# Mutating a minibinder against a bacterial RidA family protein

Target, a bacterial RidA family protein: MSKQQIIAKNGPKPGGAYSPGLRVGDFIFVSGQTPTDPATGKIVGETIEEQTTQTIENLKAILEAGGATLADVVKVSAHLTDLSLFQRYNQVYATYFPDPKPTRTTVGSQLLGFMVEIDAIAYVGKE

Starting minibinder: QSIEEEIEETIHMIAFAFKQLARTLNELAEELKSGDPNERRARDLIQQIENVMKRIASLFAELRELIKKLQ

The predicted pose of the binder on its target:
Amino acid sequence: MSKQQIIAKNGPKPGGAYSPGLRVGDFIFVSGQTPTDPATGKIVGETIEEQTTQTIENLKAILEAGGATLADVVKVSAHLTDLSLFQRYNQVYATYFPDPKPTRTTVGSQLLGFMVEIDAIAYVGKE
Amino acid sequence: QSIEEEIEETIHMIAFAFKQLARTLNELAEELKSGDPNERRARDLIQQIENVMKRIASLFAELRELIKKLQ
């Protein structure tokens, strides 16, 4: 299987030695998204709610450029700088993912000037 | 954290949820305006809108309880 790069026209751009998204067969892999405004390159918001929203909107933009939606996500990895923020992050997260929810791991991590980073795997195969 | 600070935070979260709602409604409108709308994407956007509306209602309930504590 070949790898097909996914870049959203009005979404996050490749910022280095990685692809924003890759399609491989029936799977789409989305690189860790940050709460960066794709138009300005700046971090959006000072709260975990603001940053989670922008981060998931960035995931969504890449998925949509690959022909998928958040409903196709089967795995989420989330990184928070402070796990005490989990409940507030989760309240926003829960508005985005329809049932059945993706599998998920959330961990504490050092991050580069923002509070949340999220990656995802989507399955787009027909059953 | 004071009651006044909790109220201010809750109001900001409500305002943010309304911005999320407006964004998602615009996405739905764009999908339905396209020449070949994707029914599954439209259904998923409607579900997201409903989830945001539930969160807004929950935040207003929280705000109401916080306001009682000003007494």

All structures and binding outcomes described here were predicted by computation, and none was measured.

## Design 1: Q20L+Q48T

As a result of Q20L+Q48T, predicted affinity fell below that of the starting sequence. The mutations replaced one glutamine in each binder helix. Neither sequence could be placed reliably on the target, so no contacts explained the loss, and the start remained the parent sequence.

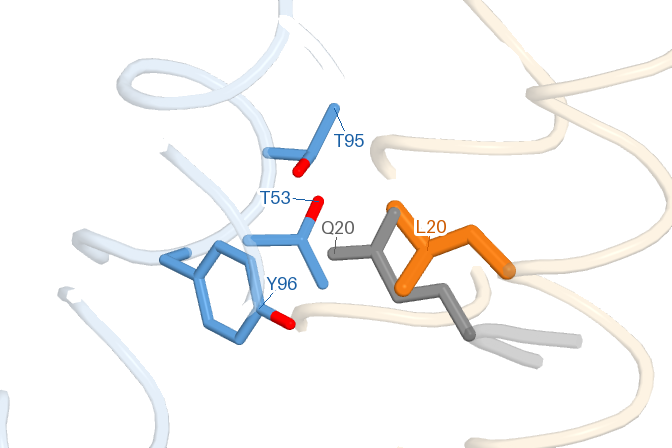
Binder mutation Q20L, with the old side chain in gray, the new one in orange, and target T53, T95 and Y96 in blue. Each close-up shows one of several predicted models, with close polar atoms joined by dashes; only those that persist from model to model count as bonds in the text.

## Design 2: H12Y

When H12Y was introduced, we saw tighter predicted binding. The binder now took up a defined position, with Y12 in helix 1 hydrogen-bonding to target T47 and resting against both T47 and E49. Tyrosine's larger ring and outward-reaching hydroxyl probably provided an anchor that histidine could not. Y12 was carried forward.

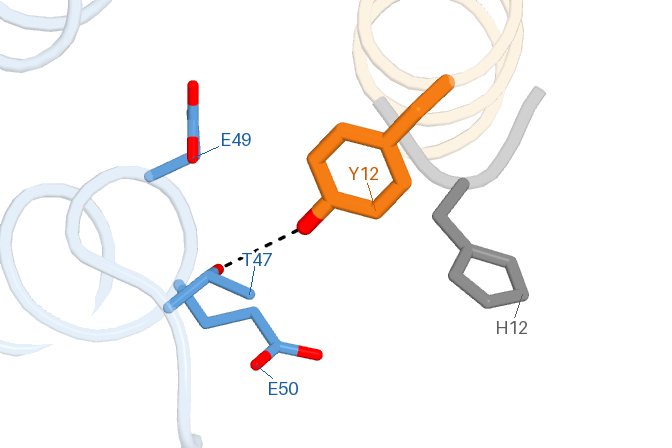
Binder mutation H12Y with target T47, E49 and E50.

## Design 3: Q48E

The Q48E variant, set against the parent sequence, was a weaker predicted binder. In helix 2, binder Q48 had hydrogen-bonded to target K60 and leaned on target Y96; with glutamate, the complex was no longer reliably defined. Although an acid might seem a natural partner for lysine, glutamate cannot donate hydrogen bonds as an amide does and is harder to strip of water, which may have mattered here. Q48 stayed.

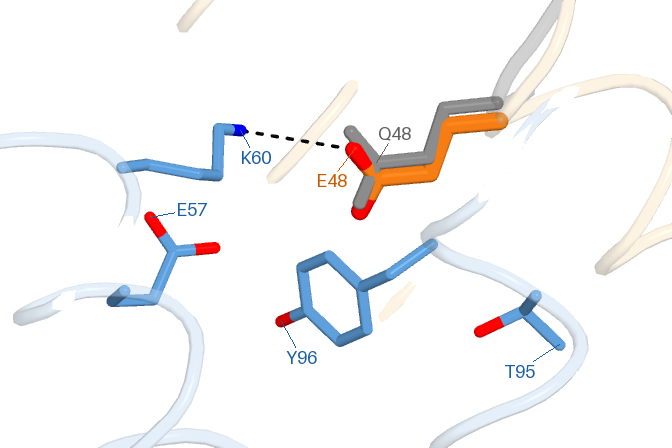
Binder mutation Q48E with target E57, K60, T95 and Y96.

## Design 4: D44V

D44V made the binder engage the target far better in the prediction. Binder D44, in helix 2, had hydrogen-bonded to target T69, whereas valine nestled against the target's loop residues T69 and P98. Binder N51 also gained a hydrogen bond to the backbone of target T95. The threonine methyl group and proline ring apparently suited a small nonpolar partner better than a charged one. V44 joined the parent sequence.

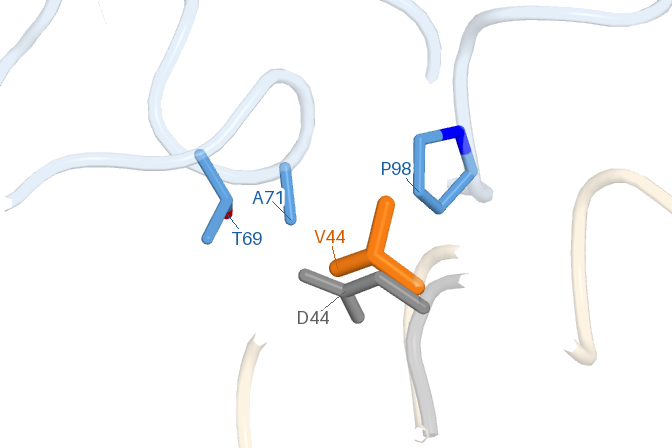
Binder mutation D44V with target T69, A71 and P98.

## Design 5: R40H

With R40H, computed affinity toward the target declined. Binder R40, in helix 2, had formed a salt bridge with target D72, while the shorter, mostly neutral histidine found no lasting partner. Losing that ion pair plausibly contributed, and the mutation was dropped.

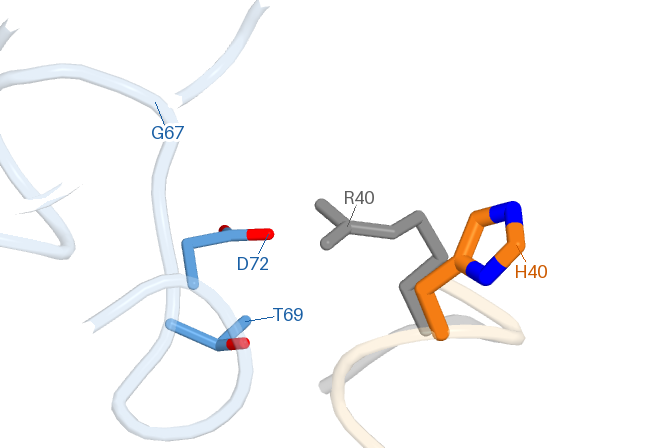
Binder mutation R40H with target G67, T69 and D72.

## Design 6: R40A+R55E

On introducing R40A+R55E, we saw roughly steady predicted binding. In helix 2, binder A40 gave up the salt bridge to target D72 and only grazed T69. Binder E55 still lay against target Q91 but lacked arginine's hydrogen bond to it, and binder M13 gained contact with the same glutamine.

A benefit from replacing R55 may have offset a cost at position 40, though neither mutation was tested alone. The pair was not kept.

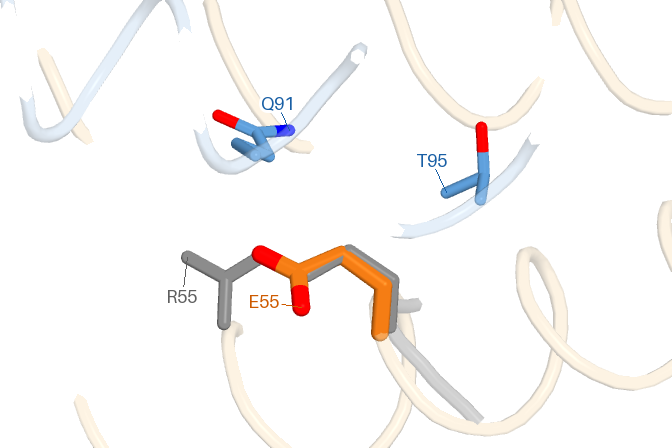
Binder mutation R55E with target Q91 and T95.

## Design 7: R23N

The R23N variant was predicted to be about equivalent to the parent sequence. Binder R23, in helix 1, had made a salt bridge with target E57 and a hydrogen bond to target Y96, and asparagine preserved neither. These interactions evidently added little, perhaps because water competes well for such polar groups. The parent sequence was unchanged.

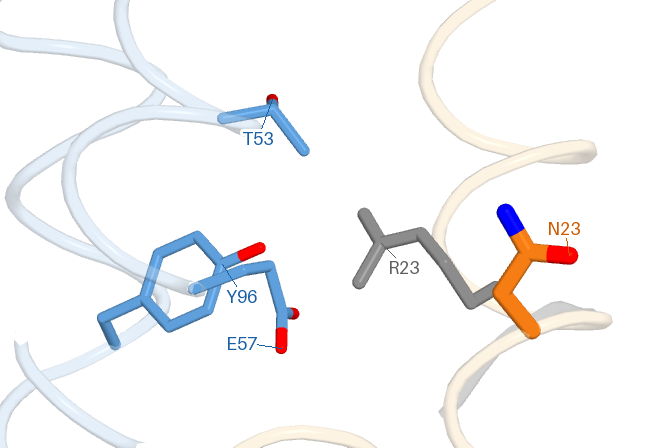
Binder mutation R23N with target T53, E57 and Y96.

## Design 8: F16K

F16K made the modelled binder hold the target less well. In helix 1, binder F16 had covered target E49, E50 and V92. Lysine retained only E50, with which it formed a salt bridge. Elsewhere, binder Y12 switched its hydrogen bond from target T47 to E50, among other shifts. The new charge pair apparently could not replace the ring's broad contact, even beside two acidic residues. F16 was retained.

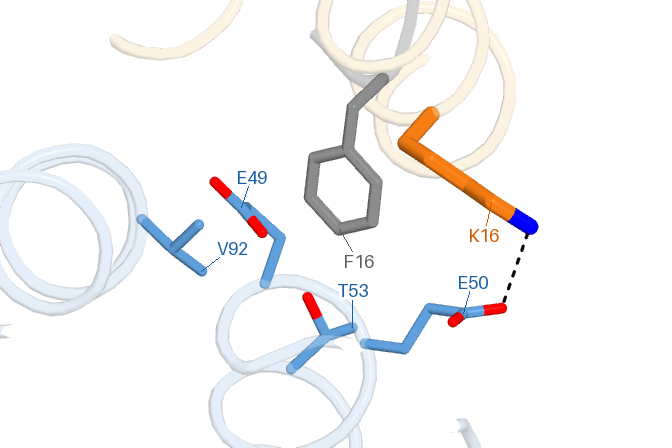
Binder mutation F16K with target E49, E50, T53 and V92.

## Design 9: F16M

As a result of F16M, predicted affinity decreased. Methionine kept contact with target E49 and E50 but not V92. Binder N51 also lost its hydrogen bond to the target T95 backbone, although other contacts formed. Both replacements for F16 had let go of target V92, suggesting that the ring's shape and reach mattered beyond hydrophobicity alone. The mutation was discarded.

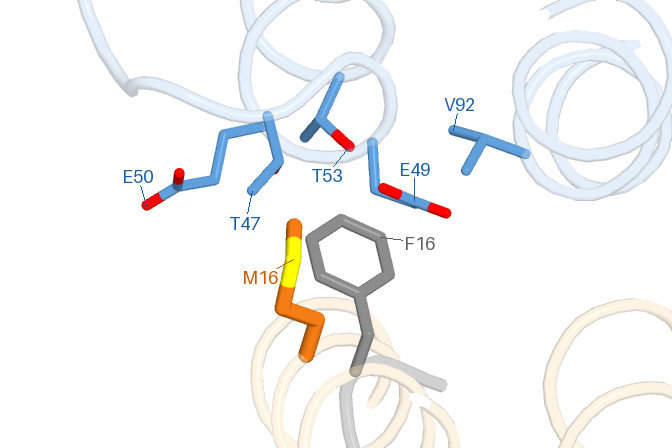
Binder mutation F16M with target T47, E49, E50, T53 and V92.

## Design 10: R55N

When R55N was introduced, modelled binding tightened. Binder R55 had lain against target Q91 and hydrogen-bonded to it, whereas asparagine only brushed target Q91 and T95. These sparser contacts did not explain the gain, though a long, positively charged side chain may have been costly to accommodate here. N55 was carried forward.

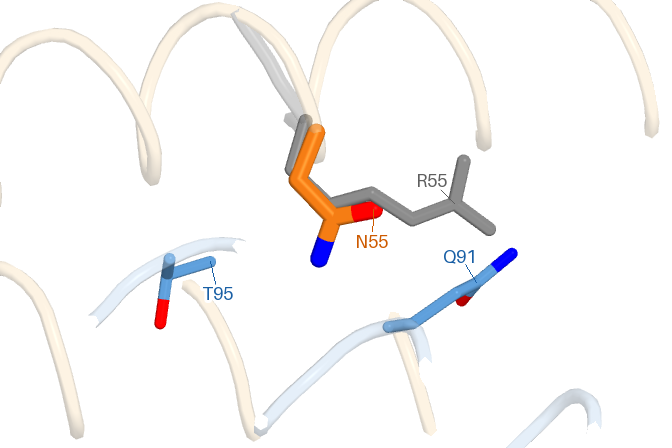
Binder mutation R55N with target Q91 and T95.

## Design 11: K69Q

Set against the parent sequence, the K69Q variant was a comparable predicted binder. Binder position 69, near the end of helix 2, made no persistent target contact with either side chain. A new hydrogen bond from binder N51 to the backbone of target F97 brought no evident benefit, and K69 stayed.

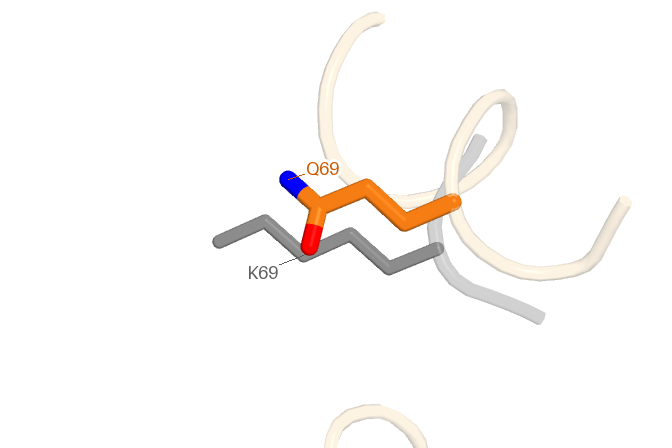
Binder mutation K69Q, with no target residue near enough to be drawn.

## Design 12: I11K+R43D+V52I+N55L

Together, I11K+R43D+V52I+N55L made the design bind better in the prediction. Binder positions 11, in helix 1, and 43, in helix 2, had no sustained target contact before or after. Binder I52 sat against target T95 as valine had, while L55 turned asparagine's glancing approach to target Q91 and T95 into close packing.

Elsewhere, binder M13 and R40 gained contact with target E49 and T69, respectively. Binder E9 lost a salt bridge to target R88, and binder Q20 lost a hydrogen bond to target T95. Fuller nonpolar coverage around T95 was a plausible source of the gain, but no single mutation could be credited. All four entered the parent sequence.

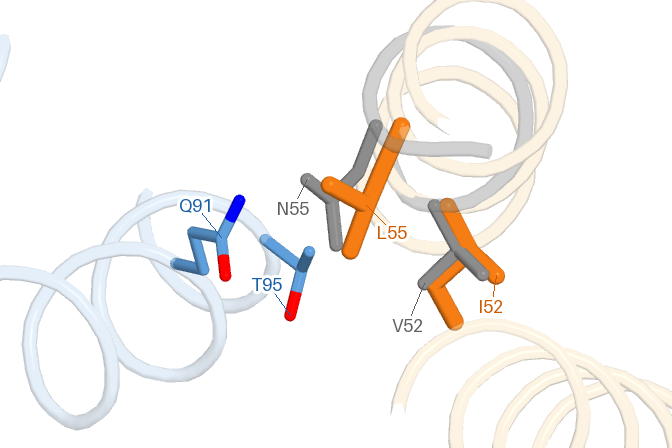
Binder mutations N55L and V52I with target Q91 and T95.

## Design 13: G35A

As a result of G35A, predicted affinity was essentially neither gained nor lost. This position lay in the loop between the binder's helices, where neither residue engaged the target. The loop seemed to tolerate the added methyl group, but the mutation was not adopted.

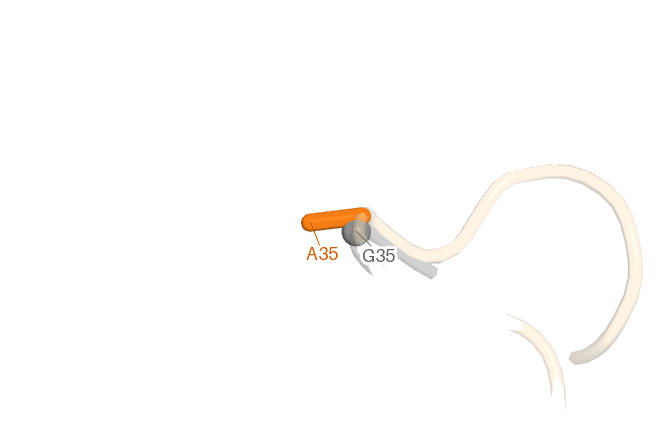
Binder mutation G35A, with no target residue close enough to show.

## Design 14: R41P

With R41P in place, we saw looser predicted binding. Binder R41 had rested against target E64 and formed a salt bridge with it, despite the nearby positive charge of target K60. Proline merely skimmed target T69, and binder R40 lost its own packing there. Proline also lacks a backbone amide hydrogen, so it may have disturbed the early part of helix 2 besides removing the ion pair. R41 remained.

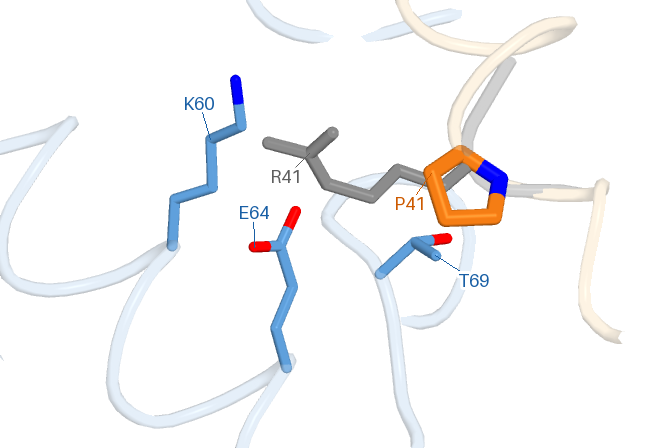
Binder mutation R41P with target K60, E64 and T69.

## Design 15: M13N

The M13N variant roughly matched the parent sequence in computed affinity. In helix 1, binder M13 had fitted against target E49 and Q91, which asparagine scarcely reached. A few other contacts lapsed, while binder Q48 gained a hydrogen bond to the backbone of target Y96. Either that bond compensated or methionine had contributed little. M13 was kept.

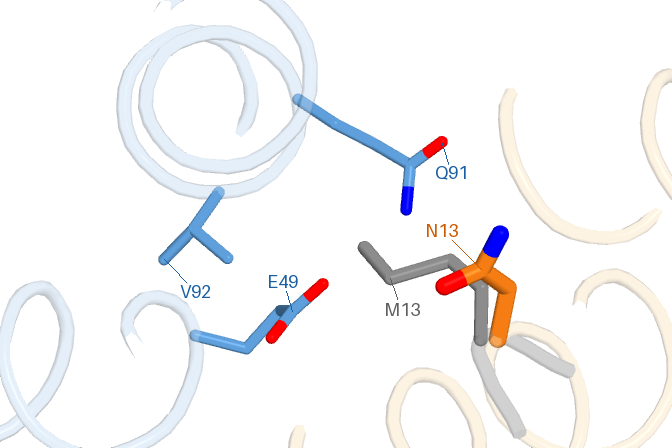
Binder mutation M13N with target E49, Q91 and V92.

## Design 16: Q48L

Q48L made predicted binding worse. Leucine met target Y96 just as glutamine had, so the local contact did not explain the decline. Although hydrogen bonds appeared elsewhere, binder V44 lost its packing with target P98, binder R40 its packing with target T69, and binder R23 its salt bridge with target E57. Glutamine may have helped seat the helix as a whole, and it stayed in the parent sequence.

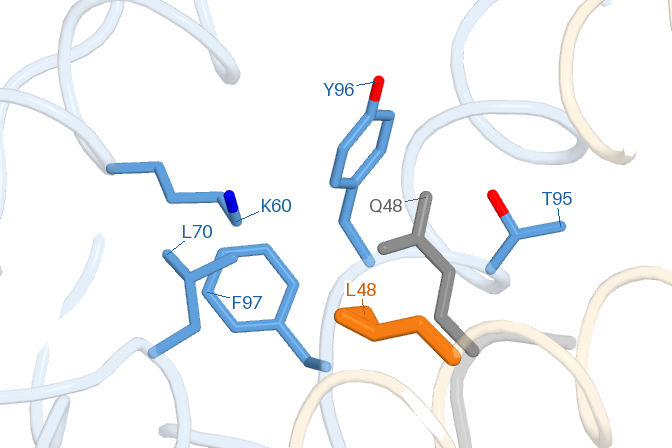
Binder mutation Q48L with target K60, L70, T95, Y96 and F97.

## Design 17: Q20L+L59S

As a result of Q20L+L59S, predicted affinity rose. In helix 1, binder position 20 exchanged a hydrogen bond to target T53 for light contact with target T53, T95 and Y96. In helix 2, binder L59 had only just reached target Q91, and serine made no stable contact.

The contacts offered no clear reason for the gain, and both mutations were kept. Q20L had also appeared in design 1, with another partner and another parent sequence, so its own effect remained unknown.

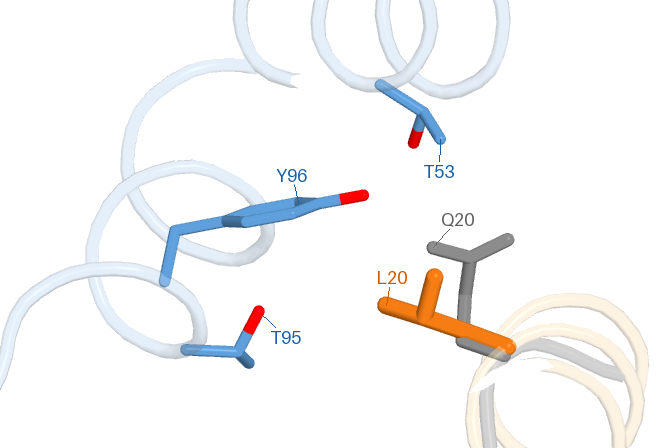
Binder mutation Q20L with target T53, T95 and Y96.

## The resulting binder and what the target wanted

Design 17 was the best overall, with a confidently modelled interface and far better predicted binding than the start. It carried I11K+H12Y+Q20L+R43D+D44V+V52I+R55L+L59S.

Final sequence: QSIEEEIEETKYMIAFAFKLLARTLNELAEELKSGDPNERRADVLIQQIENIMKLIASSFAELRELIKKLQ

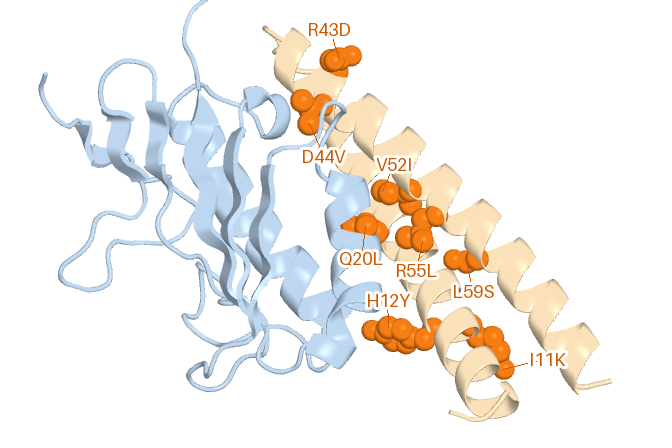
The final complex, with the target in pale blue, the binder in pale orange, and side chains that differ from the start as orange spheres.

On binder helix 1, the predictions favored two aromatic residues: tyrosine at 12, hydrogen-bonded to target T47, and phenylalanine at 16, spanning target E49, E50 and V92. Binder M13 and R23 were more replaceable, as were G35 and K69 outside the interface.

On helix 2, they favored a compact nonpolar residue at 44 against target T69 and P98, where valine gave the largest predicted gain. They also preferred glutamine at 48 beside target Y96, and arginines at 41 and, less certainly, 40, paired with target E64 and D72, respectively. Nonpolar I52 and L55 covered the target's Q91 and T95 patch, although they were favored only as part of a group.

The predictions argued against lysine or methionine at binder position 16, histidine at 40, proline at 41, aspartate at 44, glutamate or leucine at 48, and arginine at 55. Overall, they tended to favor well-fitted aromatic and nonpolar contacts, while an extra hydrogen bond or salt bridge did not reliably improve predicted binding.